The target is a bacterial anti-sigma factor antagonist.

Target sequence: MPMKINRRQQNGVTILDLSGTITVGEGDIELREAVNDEMENGTRNLLLNCASVTTIDSAGVGGLVSSYTTAQKRGGNLKLLNLSQRANNLLVITKLMSVFEIHDDEKEAVASF

Starting antibody Fv, numbered sequentially along each chain: VH: QVQLKESGPGLVAPSQSLSITCTVSGFSLTRYTVNWVRQPPGKGLEWLGMILSGGSTLYNSALKSRLSISKDNSKSQVFLKMNSLHTDDTARYYCARNERSAMAYWGQGTTLTVSS VL: DIQMTQSPASLSASVGETVTITCRASGNVEDLVAWYQQKQGKSPQLLVYYADNLADGVPSRFSGSGSGTQYSLKINSLQPEDFGSYYCQHSLLIPHTFGGGTKLEIK

Predicted structure:
Amino acid sequence: MPMKINRRQQNGVTILDLSGTITVGEGDIELREAVNDEMENGTRNLLLNCASVTTIDSAGVGGLVSSYTTAQKRGGNLKLLNLSQRANNLLVITKLMSVFEIHDDEKEAVASF
Amino acid sequence: QVQLKESGPGLVAPSQSLSITCTVSGFSLTRYTVNWVRQPPGKGLEWLGMILSGGSTLYNSALKSRLSISKDNSKSQVFLKMNSLHTDDTARYYCARNERSAMAYWGQGTTLTVSS
Amino acid sequence: DIQMTQSPASLSASVGETVTITCRASGNVEDLVAWYQQKQGKSPQLLVYYADNLADGVPSRFSGSGSGTQYSLKINSLQPEDFGSYYCQHSLLIPHTFGGGTKLEIK
């Protein structure tokens, strides 16, 4: 399923609702571009909602790391919401859990900014 | 003002256990990650592990079997425990708070000597 | 585990000179690199985060650079207060390893 990104706002936080796949050559590029566009347009508080992400591979995890560092280096904050069990396990196996702040509740995530 | 202060036993015999307390002020442990780092005399820095704001713990794999990190959010304290001490564990032990994936605030450290 | 190979291990320089310390990571660390200064008998202090961002209160004569596996700390116009030890660290994968350190001495 092709990657789809829906943008919304909640209490000064920009939320990107991701659906579909974050894999090499498809969704990973769209993710990197969407985050970069947000930072260039002045967004500083960015929440990636992963509830509808069906597939992620190691290239997709690389896309998340790259998006995180892009946002943080521009003085922003990027956080994750509703990461699937498979994606969480991939972060554990790759030892990347310390990179991300991950939430399972949107209200709490938005309040954390 | 963000402050961290380590306190520990100073001198401990080999094979015993270490318990060091990091007391923090000026911030909530529910919002920030705290790291433990040590430095043997005349040597470099070694990352030991961290406790995330949500309470999850991550450890240096070389020491994982002997380390335990915990915290009490209401008392503003982070705890480092280390079992089966060796003389090689002699070091200054620091706690440090993360900011932007780096340790921006450090305690003054507390010296542990492991000797019979 | 990602190792940080820091060089040189020691360095002597005169006040007013420019020096560069390097760190090579054994794998890509995605710019999650910090630099610390430690003066004799004191705690480390953060100088640089995310490879090239100066921490608050750090003089502008310090600068960080690099990407991927190669990172550097540059100190322009050395001052007497700059001597001490310097450490790089990555924070991508656990363990968050430090470089071996560089002792900077003033001639």

Every structure and change in binding we discuss is a computed prediction, not an experimental observation.

## Design 1

Light-chain N53E and I94V together likely disfavor complex formation, compared with our starting baseline. N53, in CDR-L2, only grazes target K73, while I94, in CDR-L3, rests against target K95 and hydrogen-bonds to it backbone to backbone. The variant has no reliable placement on the target, and we cannot separate the substitutions.

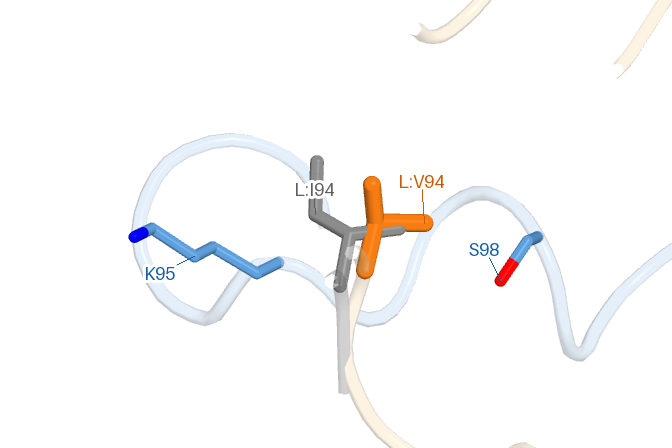
Light-chain I94V near target K95 and S98, with the old side chain gray, the new one orange and target residues blue. The close-ups each come from a single predicted structure, whose polar contacts are dashed; the text goes by what most predictions agree on, which may be fewer bonds.

## Design 2

Heavy-chain L58V leaves the predicted hold on the target looser than the baseline's. This CDR-H2 leucine lies against target S98. Valine is shorter and may not reach, though the modelled complex is too uncertain to tell.

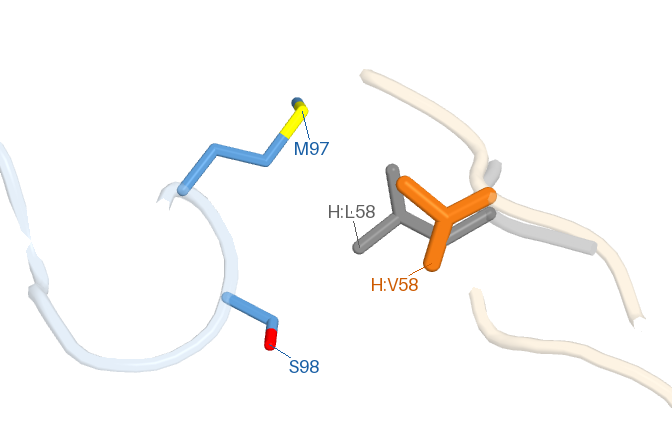
Heavy-chain L58V near target M97 and S98.

## Design 3

Consider light-chain Y50W. Relative to the baseline, predicted affinity is lowered. Y50, in CDR-L2, hydrogen-bonds to target Q72 and leans on Q72 and K73. Tryptophan's position is unresolved, but a larger ring without a hydroxyl plausibly cannot do both jobs.

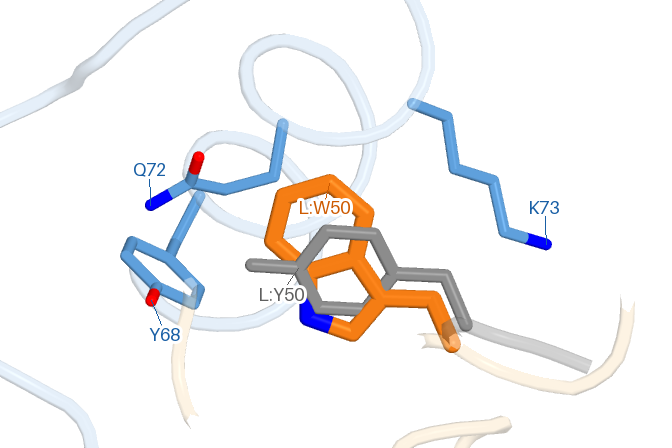
Light-chain Y50W beside target Y68, Q72 and K73.

## Design 4

With light-chain L32Y and Y50K, predicted affinity falls. L32, in CDR-L1, sits against target T69, where tyrosine may be too bulky. Lysine gives up the Y50 ring and could repel target K73. Without a dependable structure, either explanation remains a guess.

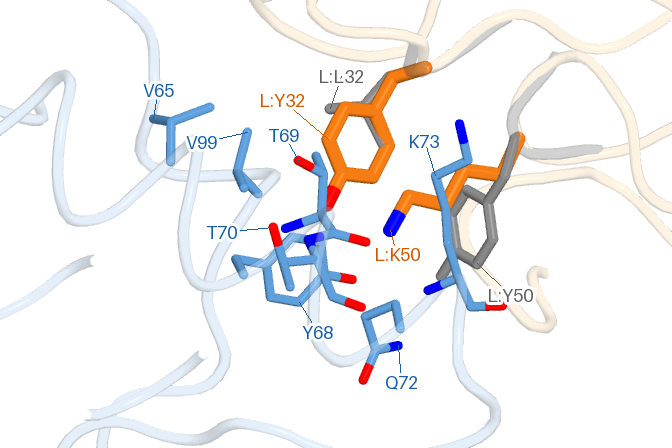
Light-chain L32Y and Y50K, overlaid on the earlier pose, near target T69, Q72 and K73.

## Design 5

Heavy-chain S101E with light-chain I94T likely favors complex formation. In CDR-H3, glutamate keeps serine's hydrogen bond to target Y68 and also lies against that residue. Threonine loses isoleucine's packing with target K95 but preserves the backbone bond.

Elsewhere, light-chain L92 gains contact with target V65, and heavy-chain R31 loses its bond to the backbone of target S112. The added packing may explain the gain, though neither substitution can claim it alone. Both enter the baseline.

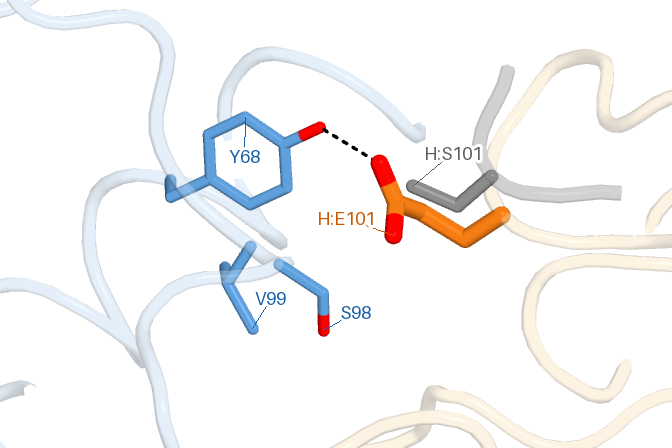
Heavy-chain S101E beside target Y68, S98 and V99.

## Design 6

Light-chain E30P leaves the modelled grip looser than the new baseline's. In CDR-L1, glutamate's contact with target V65 gives way to a backbone hydrogen bond with target T69. This suggests that covering V65 is worth more than the new bond.

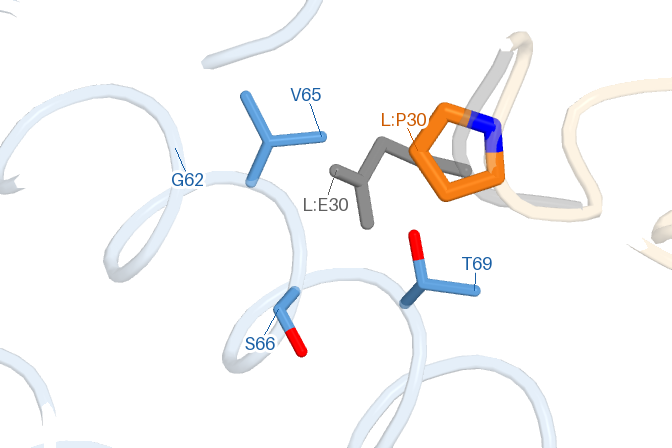
Light-chain E30P near target V65 and T69.

## Design 7

Consider light-chain L92F and L93N. Predicted affinity drops far below the baseline's. Both CDR-L3 leucines touch target L96, and L92 also meets V65. A bulkier ring or a polar amide could disturb this hydrophobic patch, but no trustworthy arrangement emerges to show which matters.

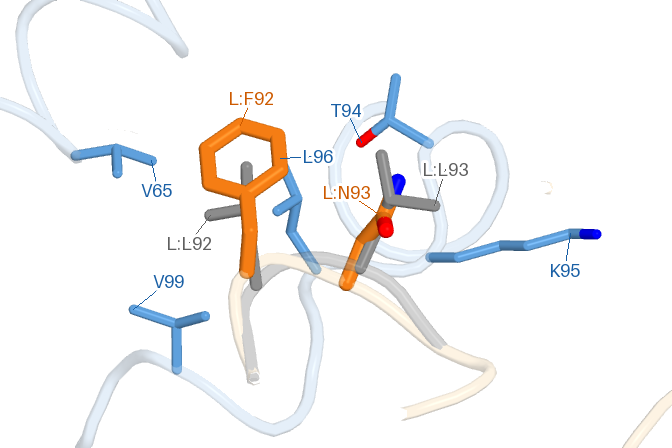
Light-chain L92F and L93N, overlaid on the earlier pose, near target V65, K95 and L96.

## Design 8

With light-chain Y50D and L93F, predicted affinity falls sharply. Aspartate removes the ring that lies along target Q72 and K73, while phenylalanine adds bulk beside target L96. The new contacts are uncertain, although every replacement of Y50 so far belongs to a poorer design.

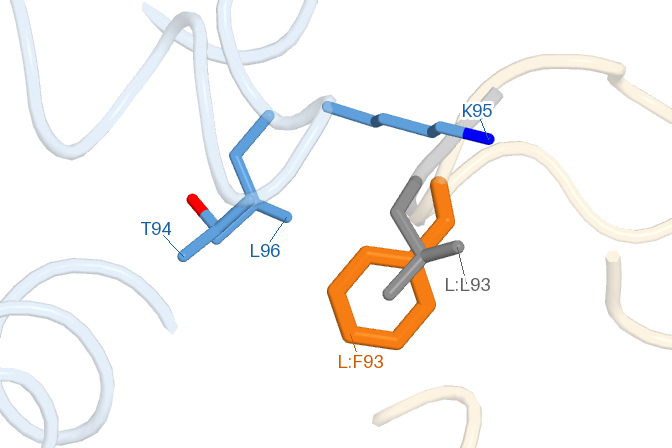
Light-chain L93F beside target T94, K95 and L96.

## Design 9

Light-chain L93Q likely disfavors complex formation, and strongly. In this baseline, the leucine rests on target L96. Glutamine is more polar, but the variant finds no convincing fit, so the contacts cannot explain the drop.

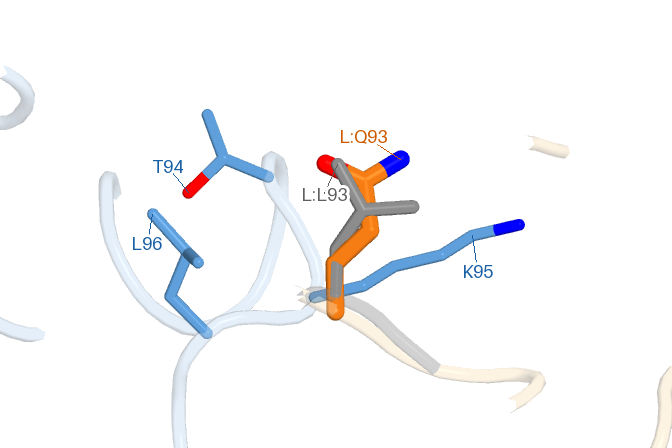
Light-chain L93Q, overlaid on the earlier pose, near target T94, K95 and L96.

## Design 10

Light-chain L32Q leaves the predicted hold much looser than the baseline's. Where leucine meets target T69, we now have an amide and no clear binding geometry. With design 4, this suggests a preference for a compact, nonpolar side chain.

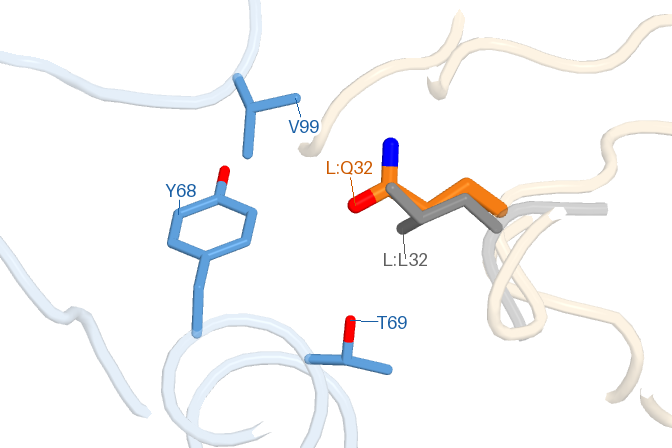
Light-chain L32Q near target Y68, T69 and V99.

## Design 11

Consider heavy-chain E101W. Relative to the baseline, computed affinity is greatly lowered. Glutamate both touches and hydrogen-bonds to target Y68. Tryptophan cannot be placed with confidence, and is perhaps too large for a site that accommodates serine and glutamate.

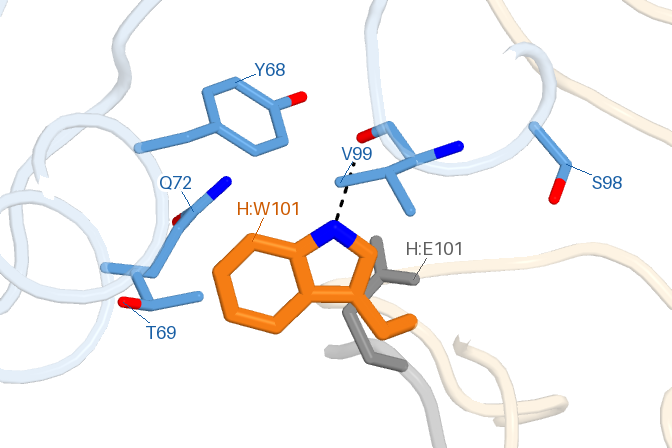
Heavy-chain E101W among target Y68, Q72 and V99.

## Design 12

With heavy-chain L58H and light-chain T94D, predicted affinity falls steeply. L58 by now only brushes target S98, and T94 bonds to target K95 through its backbone. Aspartate beside a lysine sounds attractive, but no credible complex appears, and we cannot assign the loss to either substitution.

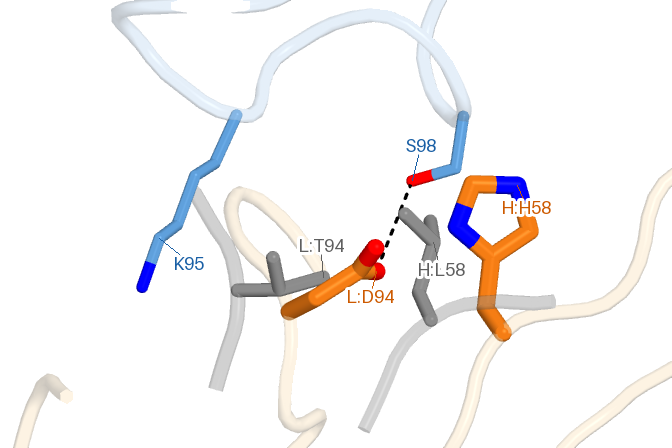
Light-chain T94D and heavy-chain L58H near target K95 and S98.

## Design 13

Light-chain E30D likely disfavors complex formation by a wide margin. The charge stays, but the side chain is a carbon shorter. Its placement is doubtful, though, as with proline, we might infer too little reach to cover target V65.

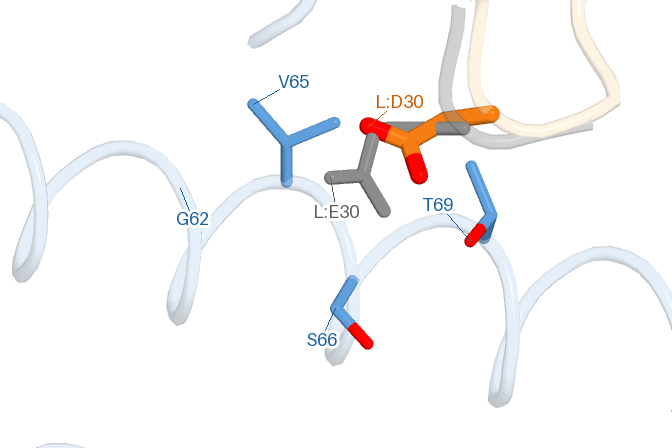
Light-chain E30D near target G62, V65 and S66.

## Design 14

Heavy-chain E101N leaves the predicted hold tighter than the baseline's. Asparagine keeps the hydrogen bond and packing with target Y68 and adds a bond to the backbone of target V99. An amide can donate to a backbone carbonyl, which a carboxylate cannot, and that may be its advantage.

Light-chain L32 also gains contact with target V99, and light-chain N53 bonds to the backbone of target K73. We carry N101 forward.

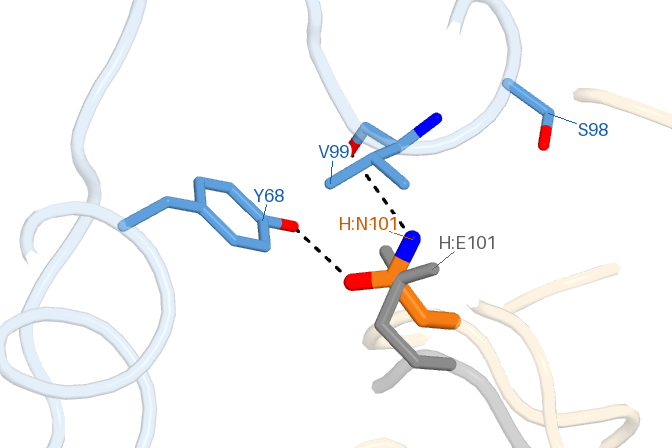
Heavy-chain E101N beside target Y68, S98 and V99.

## Design 15

Consider light-chain L92F, this time alone. Relative to the updated baseline, predicted affinity is much lower. Phenylalanine still meets target V65 and L96, but light-chain L32 loses target T69, and light-chain D52 loses its salt bridge to target K73. The larger ring seems to keep its own contacts at its neighbors' expense.

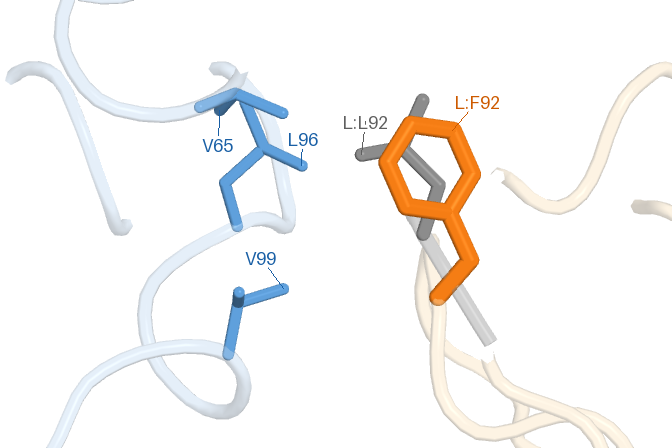
Light-chain L92F beside target V65, L96 and V99.

## Design 16

With light-chain L92E, expected affinity falls a long way. No well-defined complex results, but placing a charge where leucine meets target V65 and L96 would presumably be costly. Both size and hydrophobicity appear to matter here.

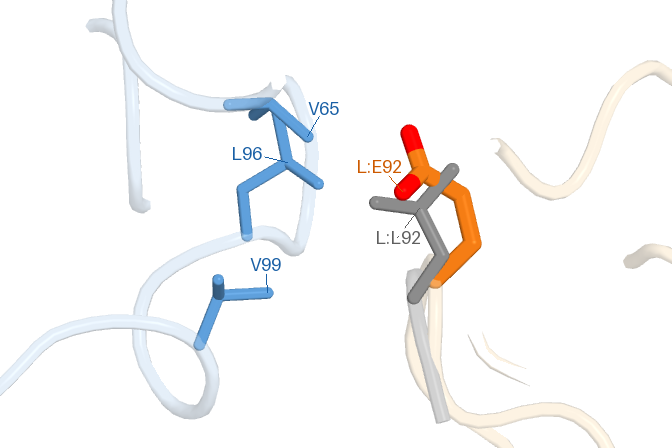
Light-chain L92E, overlaid on the earlier pose, near target V65, L96 and V99.

## Design 17

Light-chain L93Q, on the present baseline, likely favors complex formation. Leucine here touches target K95 and L96, and glutamine retains only K95, so the contacts offer no obvious reason for the gain.

Recall that the same substitution fares far worse in design 9. The only sequence difference is heavy-chain N101 in place of E101, so its predicted effect apparently depends on the rest of the interface. Q93 joins the baseline.

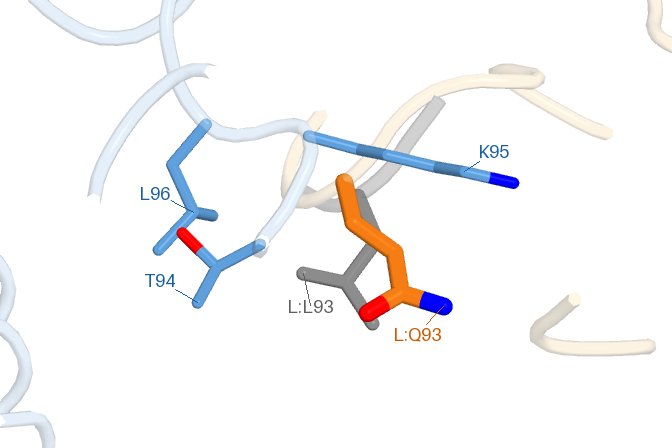
Light-chain L93Q beside target T94, K95 and L96.

## Design 18

Heavy-chain A102S with light-chain E30F leaves the modelled hold tighter than the baseline's. Neither alanine nor serine at this CDR-H3 position makes lasting contact with the target. Phenylalanine extends glutamate's contact with target V65 to G62 and S66.

A broad ring suits the helix surface that a glycine leaves open, and the poorer showing of proline and aspartate fits that reading. Still, the substitutions arrive together, so we cannot isolate the credit. Both are kept.

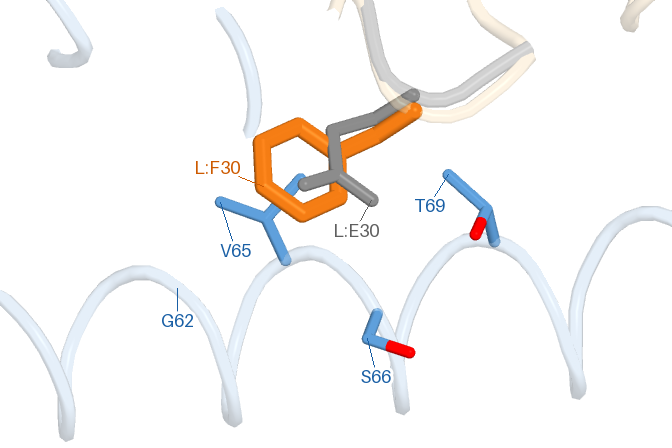
Light-chain E30F beside target G62, V65 and S66.

## What the target wants

Design 18 is the best overall, with predicted binding far better than at the start and a confidently modelled interface. It carries heavy-chain S101N and A102S, and light-chain E30F, L93Q and I94T.

Final sequence: VH: QVQLKESGPGLVAPSQSLSITCTVSGFSLTRYTVNWVRQPPGKGLEWLGMILSGGSTLYNSALKSRLSISKDNSKSQVFLKMNSLHTDDTARYYCARNERNSMAYWGQGTTLTVSS VL: DIQMTQSPASLSASVGETVTITCRASGNVFDLVAWYQQKQGKSPQLLVYYADNLADGVPSRFSGSGSGTQYSLKINSLQPEDFGSYYCQHSLQTPHTFGGGTKLEIK

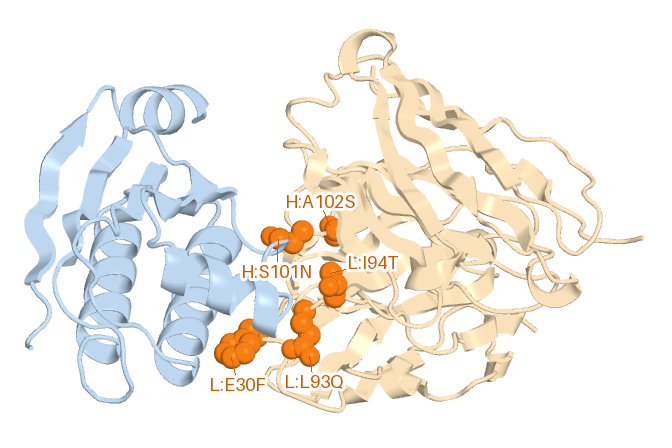
The final complex, with the target pale blue, the binder pale orange and side chains that differ from the start as orange spheres.

The predictions favor nonpolar cover along the target's helix and adjacent loop: an aromatic at light-chain 30 over G62, V65 and S66, leucine at light-chain 32 against T69 and V99, and leucine at light-chain 92 against V65 and L96.

Around this, they favor well-placed polar groups. Heavy-chain 101 does best as asparagine, bonding to target Y68 and the V99 backbone. Light-chain Y50 supplies a ring and a hydrogen bond for target Q72, while target K73 pairs with acidic light-chain D31 and D52 and offers its backbone to light-chain N53. Target K95 meets light-chain Q93 and the backbone of light-chain T94, and target S98 meets light-chain H96 and heavy-chain M50 and L52.

The predictions discourage replacing light-chain Y50, shortening heavy-chain L58, or putting tryptophan at heavy-chain 101. In the light chain, they also disfavor proline or aspartate at 30, glutamine at 32, and extra bulk or negative charge at 92. Glutamine at light-chain 93 is favored only with heavy-chain N101 in place.